# Interface edits in a nanobody against a DUF5348 protein

The target was the DUF5348 domain-containing protein from Thermanaerothrix.

Target sequence: MGHRVEVILRTQGGRQLPWMVVHQGRVLPITEWGRAWVDWDGEHYLVRLEGQICELWHNTAETVWYLRDVAGSTHPA

Starting nanobody, numbered sequentially along the chain: QVQLVESGGGLVQAGGSLRLSCAASGSTSNILRQGWYRQAPGKQRELVATITSGGTIYYADSVKGRFTISRDNAKNTVYLQMNSLKPEDTAVYYCRHAMIRGLDLVDYWGQGTQVTVSS

Predicted starting complex, target first:
């Protein structure tokens, strides 16, 4: 489904937000933040990472972050 | 743009079954979630069941074990199989598709289909 990743958080206005993604030993900056929402399975963020639109998912039950590419989104919107 | 059309609602006796369908047309790429919601008179719309693009499923407690969500990607159709229906399941049922457009989430809703369960 997605890749298990680590996420570096930054506190902004009393909220913790994803700031950087650690994937395969590389620390990758998030360059754009999109829609964020909370669902039955955790917190979700649309972000741009390495030019690609991706979904970051913080699985509440596992306390683990997953990253997936958004299909058909390799081009800028 | 996406158009969602629900079908399969109607009147059924308690204990009976119905199968709702939600056919999608238009630009159906980048689906994040598909689901069913319902709204009874005087109540807020509530989530019934949802399925993610990866196939993970959630059911509201009130329908677990009785309702099954499924989809047929070839037909761009999502189904809700409703078994062991109770009068409290009476509501207008709405299909929802949440789709990713750029860095945003766009919700599409059907117009709803009435389900009435008589005692």
């Amino acid at each position: 489904m997605g890749h298990r990743v680590e996420v570096i958080l930054r506190t902004q206005g009393g909220r913790q937000l994803p700031w950087m993604v650690v994937h395969q030993g590389r620390v990758l900056p998030i360059t754009e933040w999109g829609r964020a929402w909370v669902d039955w399975d955790g917190e979700h963020y649309l972000v741009r990472l390495e030019g690609q639109i991706c979904e970051l998912w913080h699985n509440t039950a596992e306390t683990v972050w997953y990253l997936r590419d958004v299909a058909g989104s390799t081009h800028p919107a | 743009q996406v158009q969602l059309v629900e079908s399969g609602g109607g009147l059924v006796q308690a204990g009976g079954s119905l199968r709702l369908s939600c056919a999608a047309s238009g630009s159906t790429s980048n689906i994040l979630r598909q689901g069913w919601y319902r709204q009874a008179p005087g109540k807020q719309r509530e989530l019934v069941a949802t399925i993610t693009s990866g196939g993970t499923i959630y059911y509201a407690d009130s329908v677990k074990g009785r309702f099954t969500i499924s989809r047929d990607n070839a037909k761009n159709t999502v189904y809700l199989q409703m078994n062991s229906l109770k009068p409290e399941d009476t509501a207008v049922y709405y299909c929802r598709h949440a789709m990713i457009r750029g860095l945003d989430l766009v919700d599409y809703w059907g117009q709803g289909t009435q389900v009435t369960v008589s005692s």

All structures and effects on binding described here were computed predictions, and none was measured.

## Round 1: S53→E + I100→M

In mutant S53→E + I100→M, predicted target binding was greatly diminished. Binder S53 in CDR2 had grazed target R68, while I100 in CDR3 had rested against target L46 and V70. The variant could not be placed reliably, though flexible methionine may have suited that hydrophobic patch less than branched isoleucine. The starting design remained the incumbent.

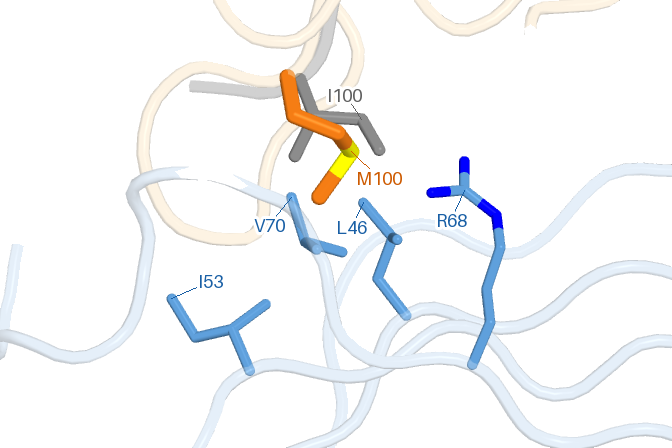
I100→M overlaid on the earlier pose, with the old side chain gray, the new one orange and target L46, I53, R68 and V70 blue. Each close-up shows one of several predicted models, with close polar atoms joined by dashes; the discussion ignores those that don't recur across predictions.

## Round 2: R33→K + L103→S

R33→K + L103→S made modelled binding much weaker and was dropped. Binder R33 in CDR1 had formed a salt bridge with target D39. L103 in CDR3 had nestled among target E32, G34, L46, V47 and I53, its backbone hydrogen-bonded to that of target R35. No dependable pose emerged. Lysine kept the charge but changed its geometry, and serine removed hydrophobic bulk, so either could have been responsible.

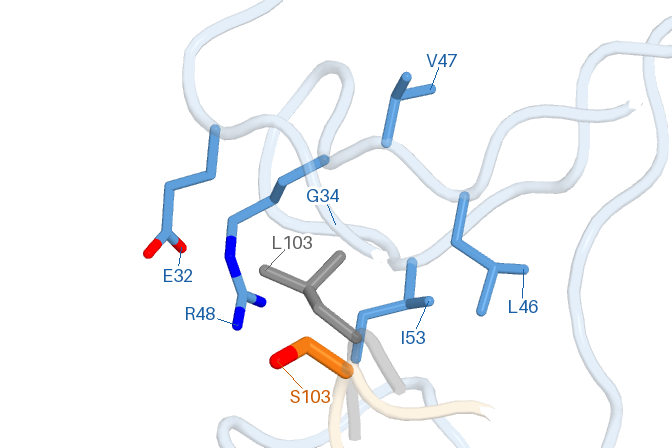
L103→S overlaid on the earlier pose, near target E32, L46, V47 and I53.

## Round 3: L103→K + D104→L

The predicted outcome of L103→K + D104→L for target engagement was a large loss, and neither edit was kept. The pair put a charge at binder L103's largely nonpolar site and removed the acid that had paired with target R35. The new contacts were uncertain, but both substitutions plausibly mismatched their surroundings.

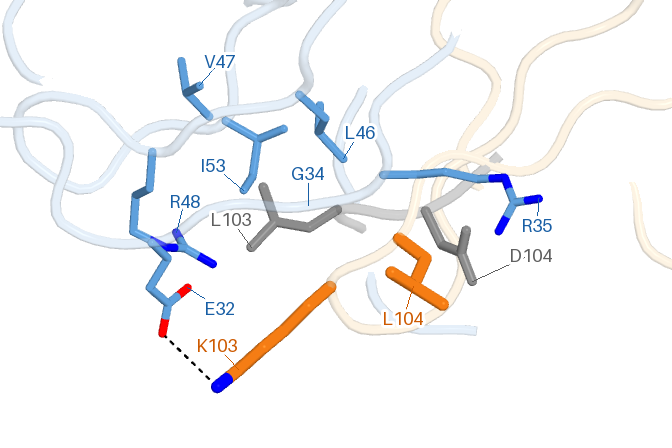
L103→K + D104→L with target E32, R35, L46, V47 and I53.

## Round 4: N30→F + R33→H

According to the prediction, N30→F + R33→H made the binder far worse at holding the target. Binder N30 in CDR1 had touched target V70, but the variant had no well-defined placement. Histidine, shorter than arginine and mostly neutral, probably could not sustain the bridge to target D39. The incumbent stood.

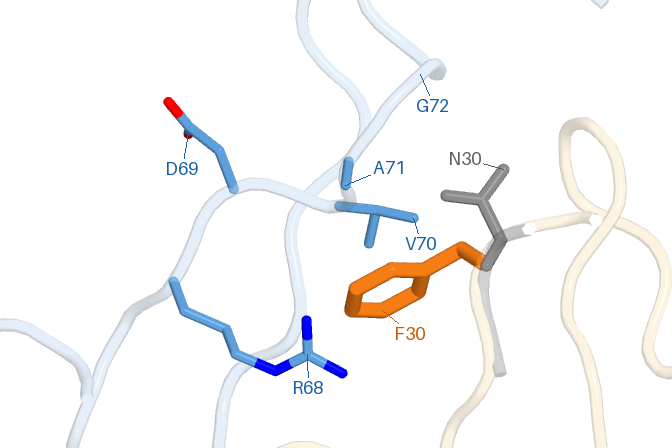
N30→F overlaid on the earlier pose, near target V70, A71 and G72.

## Round 5: I100→Y + D104→E

I100→Y + D104→E appeared to impair computed binding, though less severely than the preceding pairs, and was discarded. Tyrosine added bulk where the binder had met target L46 and V70, and glutamate lengthened the acid facing target R35. The pose was unresolved, so a poorer geometric fit was only an inference.

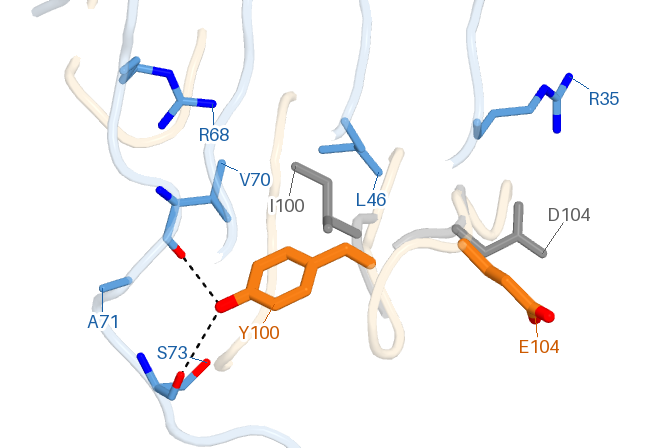
I100→Y + D104→E with target R35, L46 and V70.

## Round 6: R33→I + S53→E

In mutant R33→I + S53→E, expected binding was sharply diminished, leaving the incumbent in place. Isoleucine could not replace binder R33's salt bridge to target D39. Glutamate might have attracted nearby target R68, but no trustworthy pose supported that pairing.

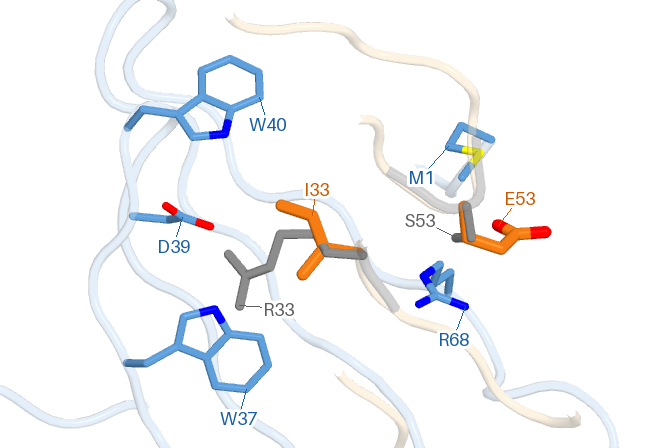
R33→I + S53→E overlaid on the earlier pose, near target D39, W40 and R68.

## Round 7: T56→S + L105→Y

T56→S + L105→Y made predicted binding stronger, and the variant became the incumbent. In CDR3, Y105 retained leucine's contacts with target R35 and W37 and added a hydrogen bond to R35, against which binder D104 now also rested. In CDR2, S56 gave up threonine's contact with target W40 and only brushed target M1. An aromatic ring may have complemented the flat arginine and tryptophan side chains, although the edits were not tested separately.

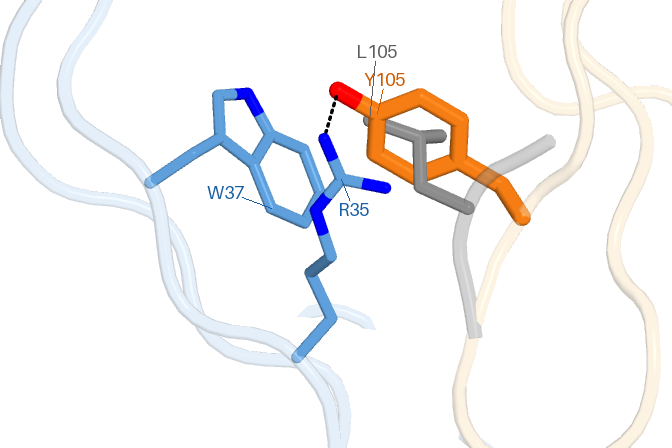
L105→Y with target R35 and W37.

## Round 8: G55→M + L103→I

The modelled outcome of G55→M + L103→I was a large loss of engagement, so the pair was set aside. Binder G55 in CDR2 had lacked a consistent partner, whereas L103 had contacted target E32, G34, V47 and I53. The variant's placement was uncertain. Isoleucine's branch near the backbone may have fitted poorly, or methionine may have strained CDR2.

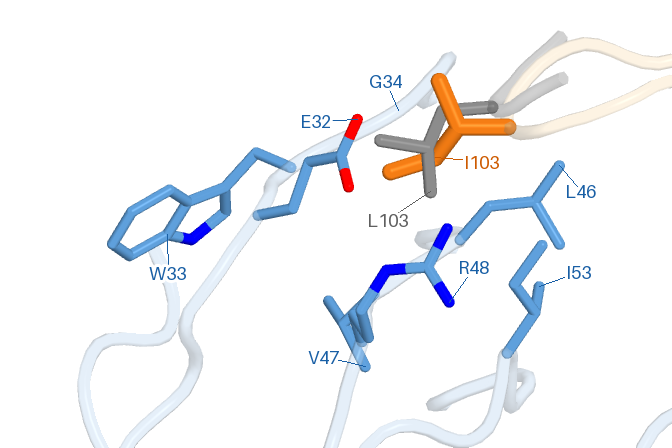
L103→I with target E32, G34, V47 and I53.

## Round 9: N30→P + R33→M

N30→P + R33→M was predicted to make the binder much worse at holding the target and was rejected. In the incumbent, N30 lay against target A71 and R33 now bridged to target E55. No reliable complex was obtained, but methionine removed that charge pairing, and proline may have distorted CDR1.

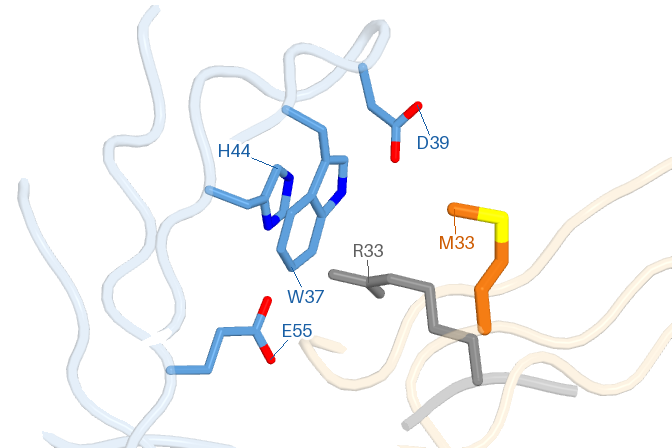
R33→M with target W37, D39, H44 and E55.

## Round 10: R33→L + D104→H

R33→L + D104→H appeared to impair modelled binding severely, and the incumbent was retained. Both edited residues had formed salt bridges, with target E55 and R35 respectively. Losing attraction in two loops at once could explain why the variant found no convincing pose.

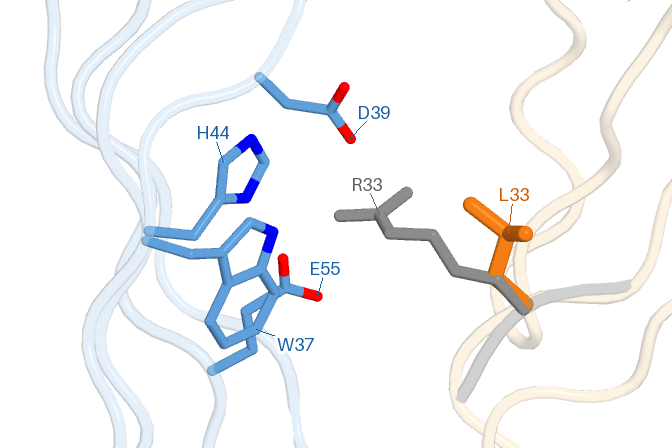
R33→L overlaid on the earlier pose, near target W37, D39, H44 and E55.

## Round 11: G54→K + Y105→H

In mutant G54→K + Y105→H, computed binding was greatly diminished, and neither edit advanced. Binder G54 in CDR2 had shared a backbone hydrogen bond with target M1, and Y105 had engaged target R35 and W37. The new contacts could not be established. Lysine may have restricted the loop, while histidine offered a smaller, more polar ring.

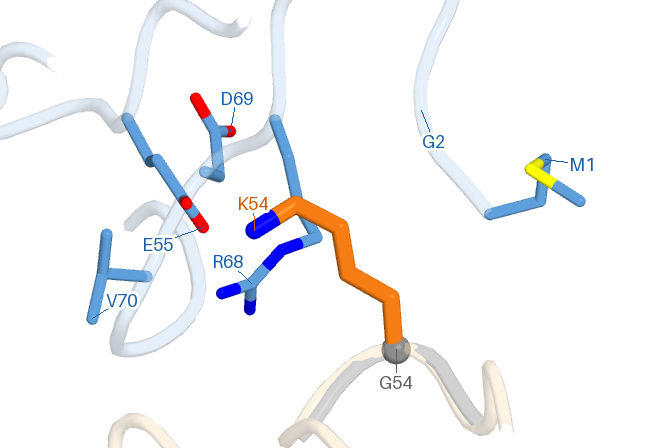
G54→K overlaid on the earlier pose, near target M1, E55 and R68.

## Round 12: G54→P + L103→I

G54→P + L103→I made expected binding far weaker and was dropped. The variant had no settled pose. Proline may have disrupted the backbone pairing with target M1, and isoleucine may again have fitted poorly beside target V47 and I53. Both tests of L103→I also replaced a CDR2 glycine, which obscured its own effect.

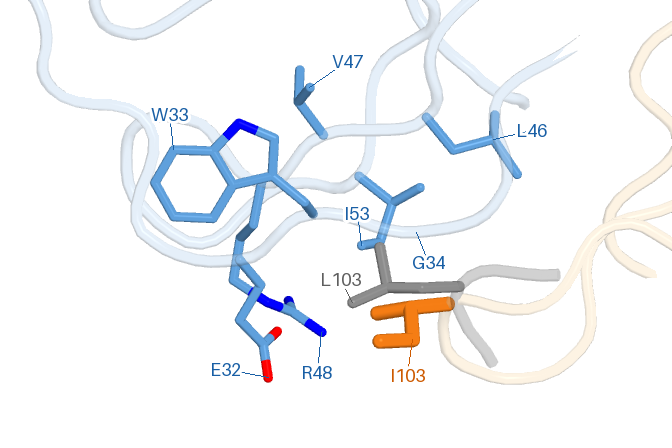
L103→I with target G34, L46, V47 and I53.

## Round 13: N30→Y + L32→W

The predicted outcome of N30→Y + L32→W for engagement was an improvement, giving a new incumbent. In CDR1, L32 had contacted only target W37, whereas W32 also reached target D39, H44 and E55 and hydrogen-bonded to E55. Binder Y30 lost asparagine's contact with target A71 and had no regular partner. The broad indole, with its hydrogen-bond donor, offered a plausible explanation, but was not tested alone.

Elsewhere, binder R33 and R96 gained salt bridges to target D41 and D39 respectively, and framework L47 met target W40. Target R35 lost its packing with binder D104 and a hydrogen bond from Y105.

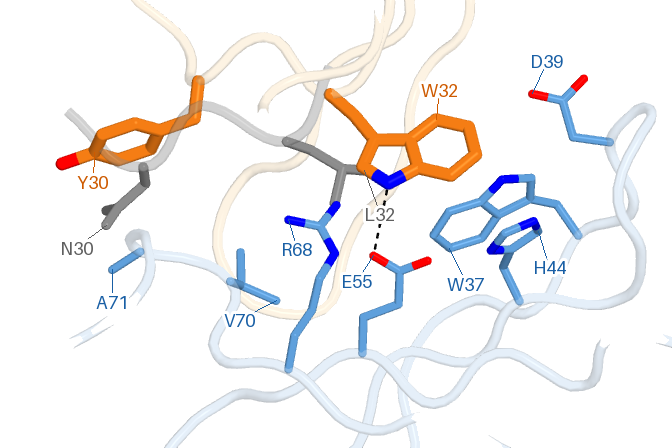
N30→Y + L32→W with target W37, D39, H44, E55 and A71.

## Round 14: I100→A + G102→D

According to the prediction, I100→A + G102→D left the binder far worse at holding the target, and it was not adopted. In CDR3, G102 had skimmed target L46 and I53, and D102 gained a salt bridge to target R48. However, A100 lost target L46 and scarcely reached V70. The pose shifted, costing binder W32 its contacts with target D39 and H44 and its hydrogen bond to E55. The added charge pair apparently could not offset these losses.

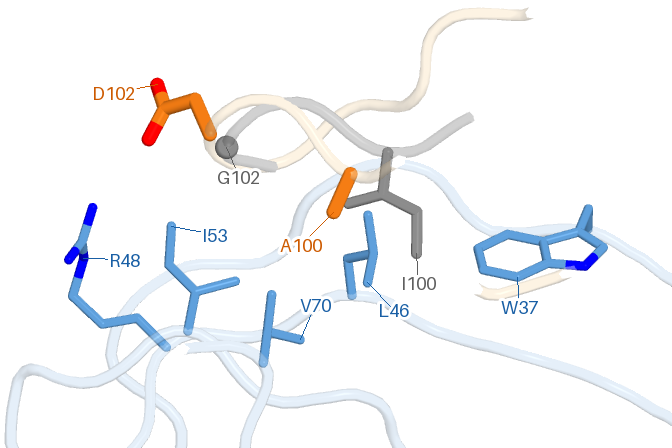
I100→A + G102→D with target L46, R48, I53 and V70.

## Round 15: R33→E + Y58→F

R33→E + Y58→F appeared to impair predicted binding heavily, so the incumbent stayed. Binder R33 had bridged target D39 and D41, and Y58 in CDR2 had leaned on target W40. Although the new pose was indeterminate, repulsion between acids seemed a likelier cause than the missing hydroxyl.

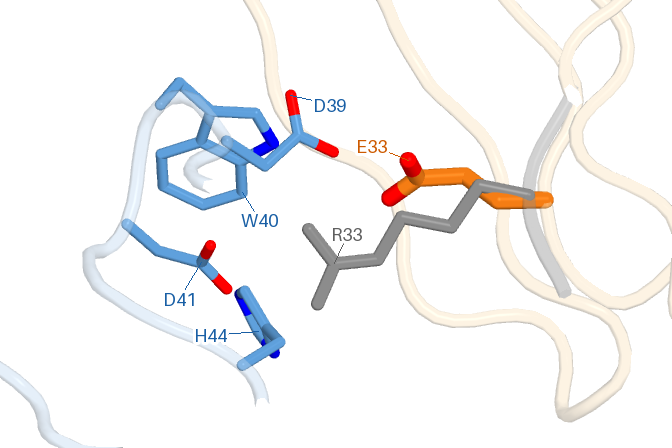
R33→E overlaid on the earlier pose, near target D39, W40 and D41.

## Round 16: T52→E + Y105→F

In mutant T52→E + Y105→F, modelled binding was enhanced, and both edits entered the incumbent. Binder T52 in CDR2 had made no lasting contact, whereas E52 formed a salt bridge with target R68. Binder F105 preserved the packing against target R35 and W37 and the backbone hydrogen bond to R35, suggesting that the hydroxyl was dispensable. The new bridge may have contributed to the gain, despite binder R33 now lying near the similarly charged target R68.

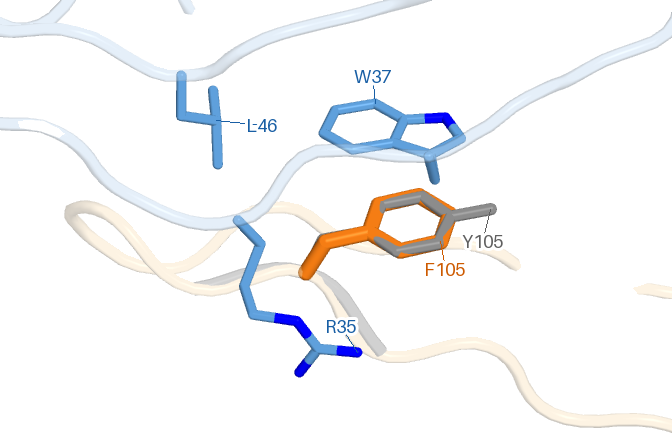
Y105→F with target R35, W37 and L46.

## Round 17: I31→V + R33→Y

I31→V + R33→Y made computed binding much weaker and was discarded. Binder I31 in CDR1 had no persistent target contact, and the variant could not be positioned with confidence. Tyrosine removed the positive charge near target R68, but forfeiting the bridges to target D39 and D41 presumably mattered more.

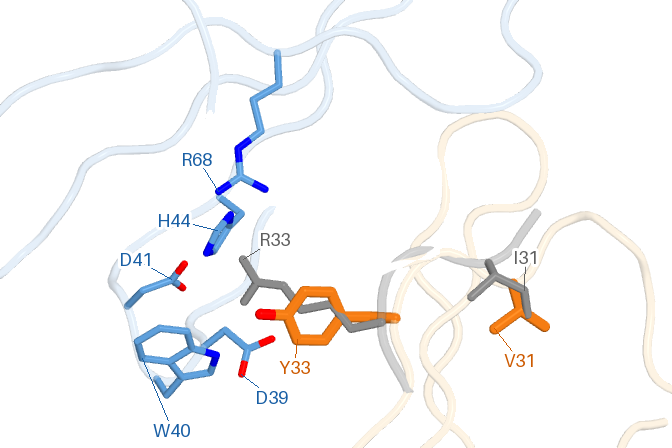
I31→V + R33→Y overlaid on the earlier pose, near target D39, D41 and R68.

## Combined edits: N30→Y + L32→W + T52→E + T56→S + L105→F

The round 16 incumbent was the best design overall, with predicted binding far better than at the start.

Final sequence: QVQLVESGGGLVQAGGSLRLSCAASGSTSYIWRQGWYRQAPGKQRELVATIESGGSIYYADSVKGRFTISRDNAKNTVYLQMNSLKPEDTAVYYCRHAMIRGLDFVDYWGQGTQVTVSS

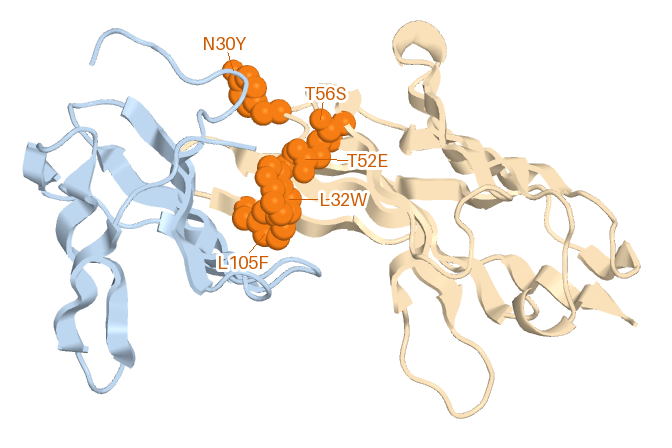
The final complex, with the target pale blue, the binder pale orange and side chains differing from the start as orange spheres.

## What the predictions favored

In CDR3, the predictions favored isoleucine at 100 against target L46 and V70, leucine at 103 against target L46, V47 and I53, and aspartate at 104 opposite target R35. Position 105 suited phenylalanine or tyrosine beside target R35 and W37.

Around the target's acidic residues, the preferred binder had tryptophan at 32 reaching target E55 and arginine at 33 bridging target D39 and D41. Binder R96 and framework Y37 also engaged target D39. Binder L47, T50 and Y58 supplied packing around target W40, E52 paired with target R68, and Y30 lay against target A71 and G72 in the final model.

The predictions disfavored every variant that replaced binder R33, I100, L103 or D104, even conservatively, as well as those that replaced G54 or G55 or put histidine at 105. Because edits always came in pairs, these preferences were inferences. They pointed to keeping those residues and adding aromatic surface or complementary charge around them, while avoiding any trade of established hydrophobic packing for a new salt bridge.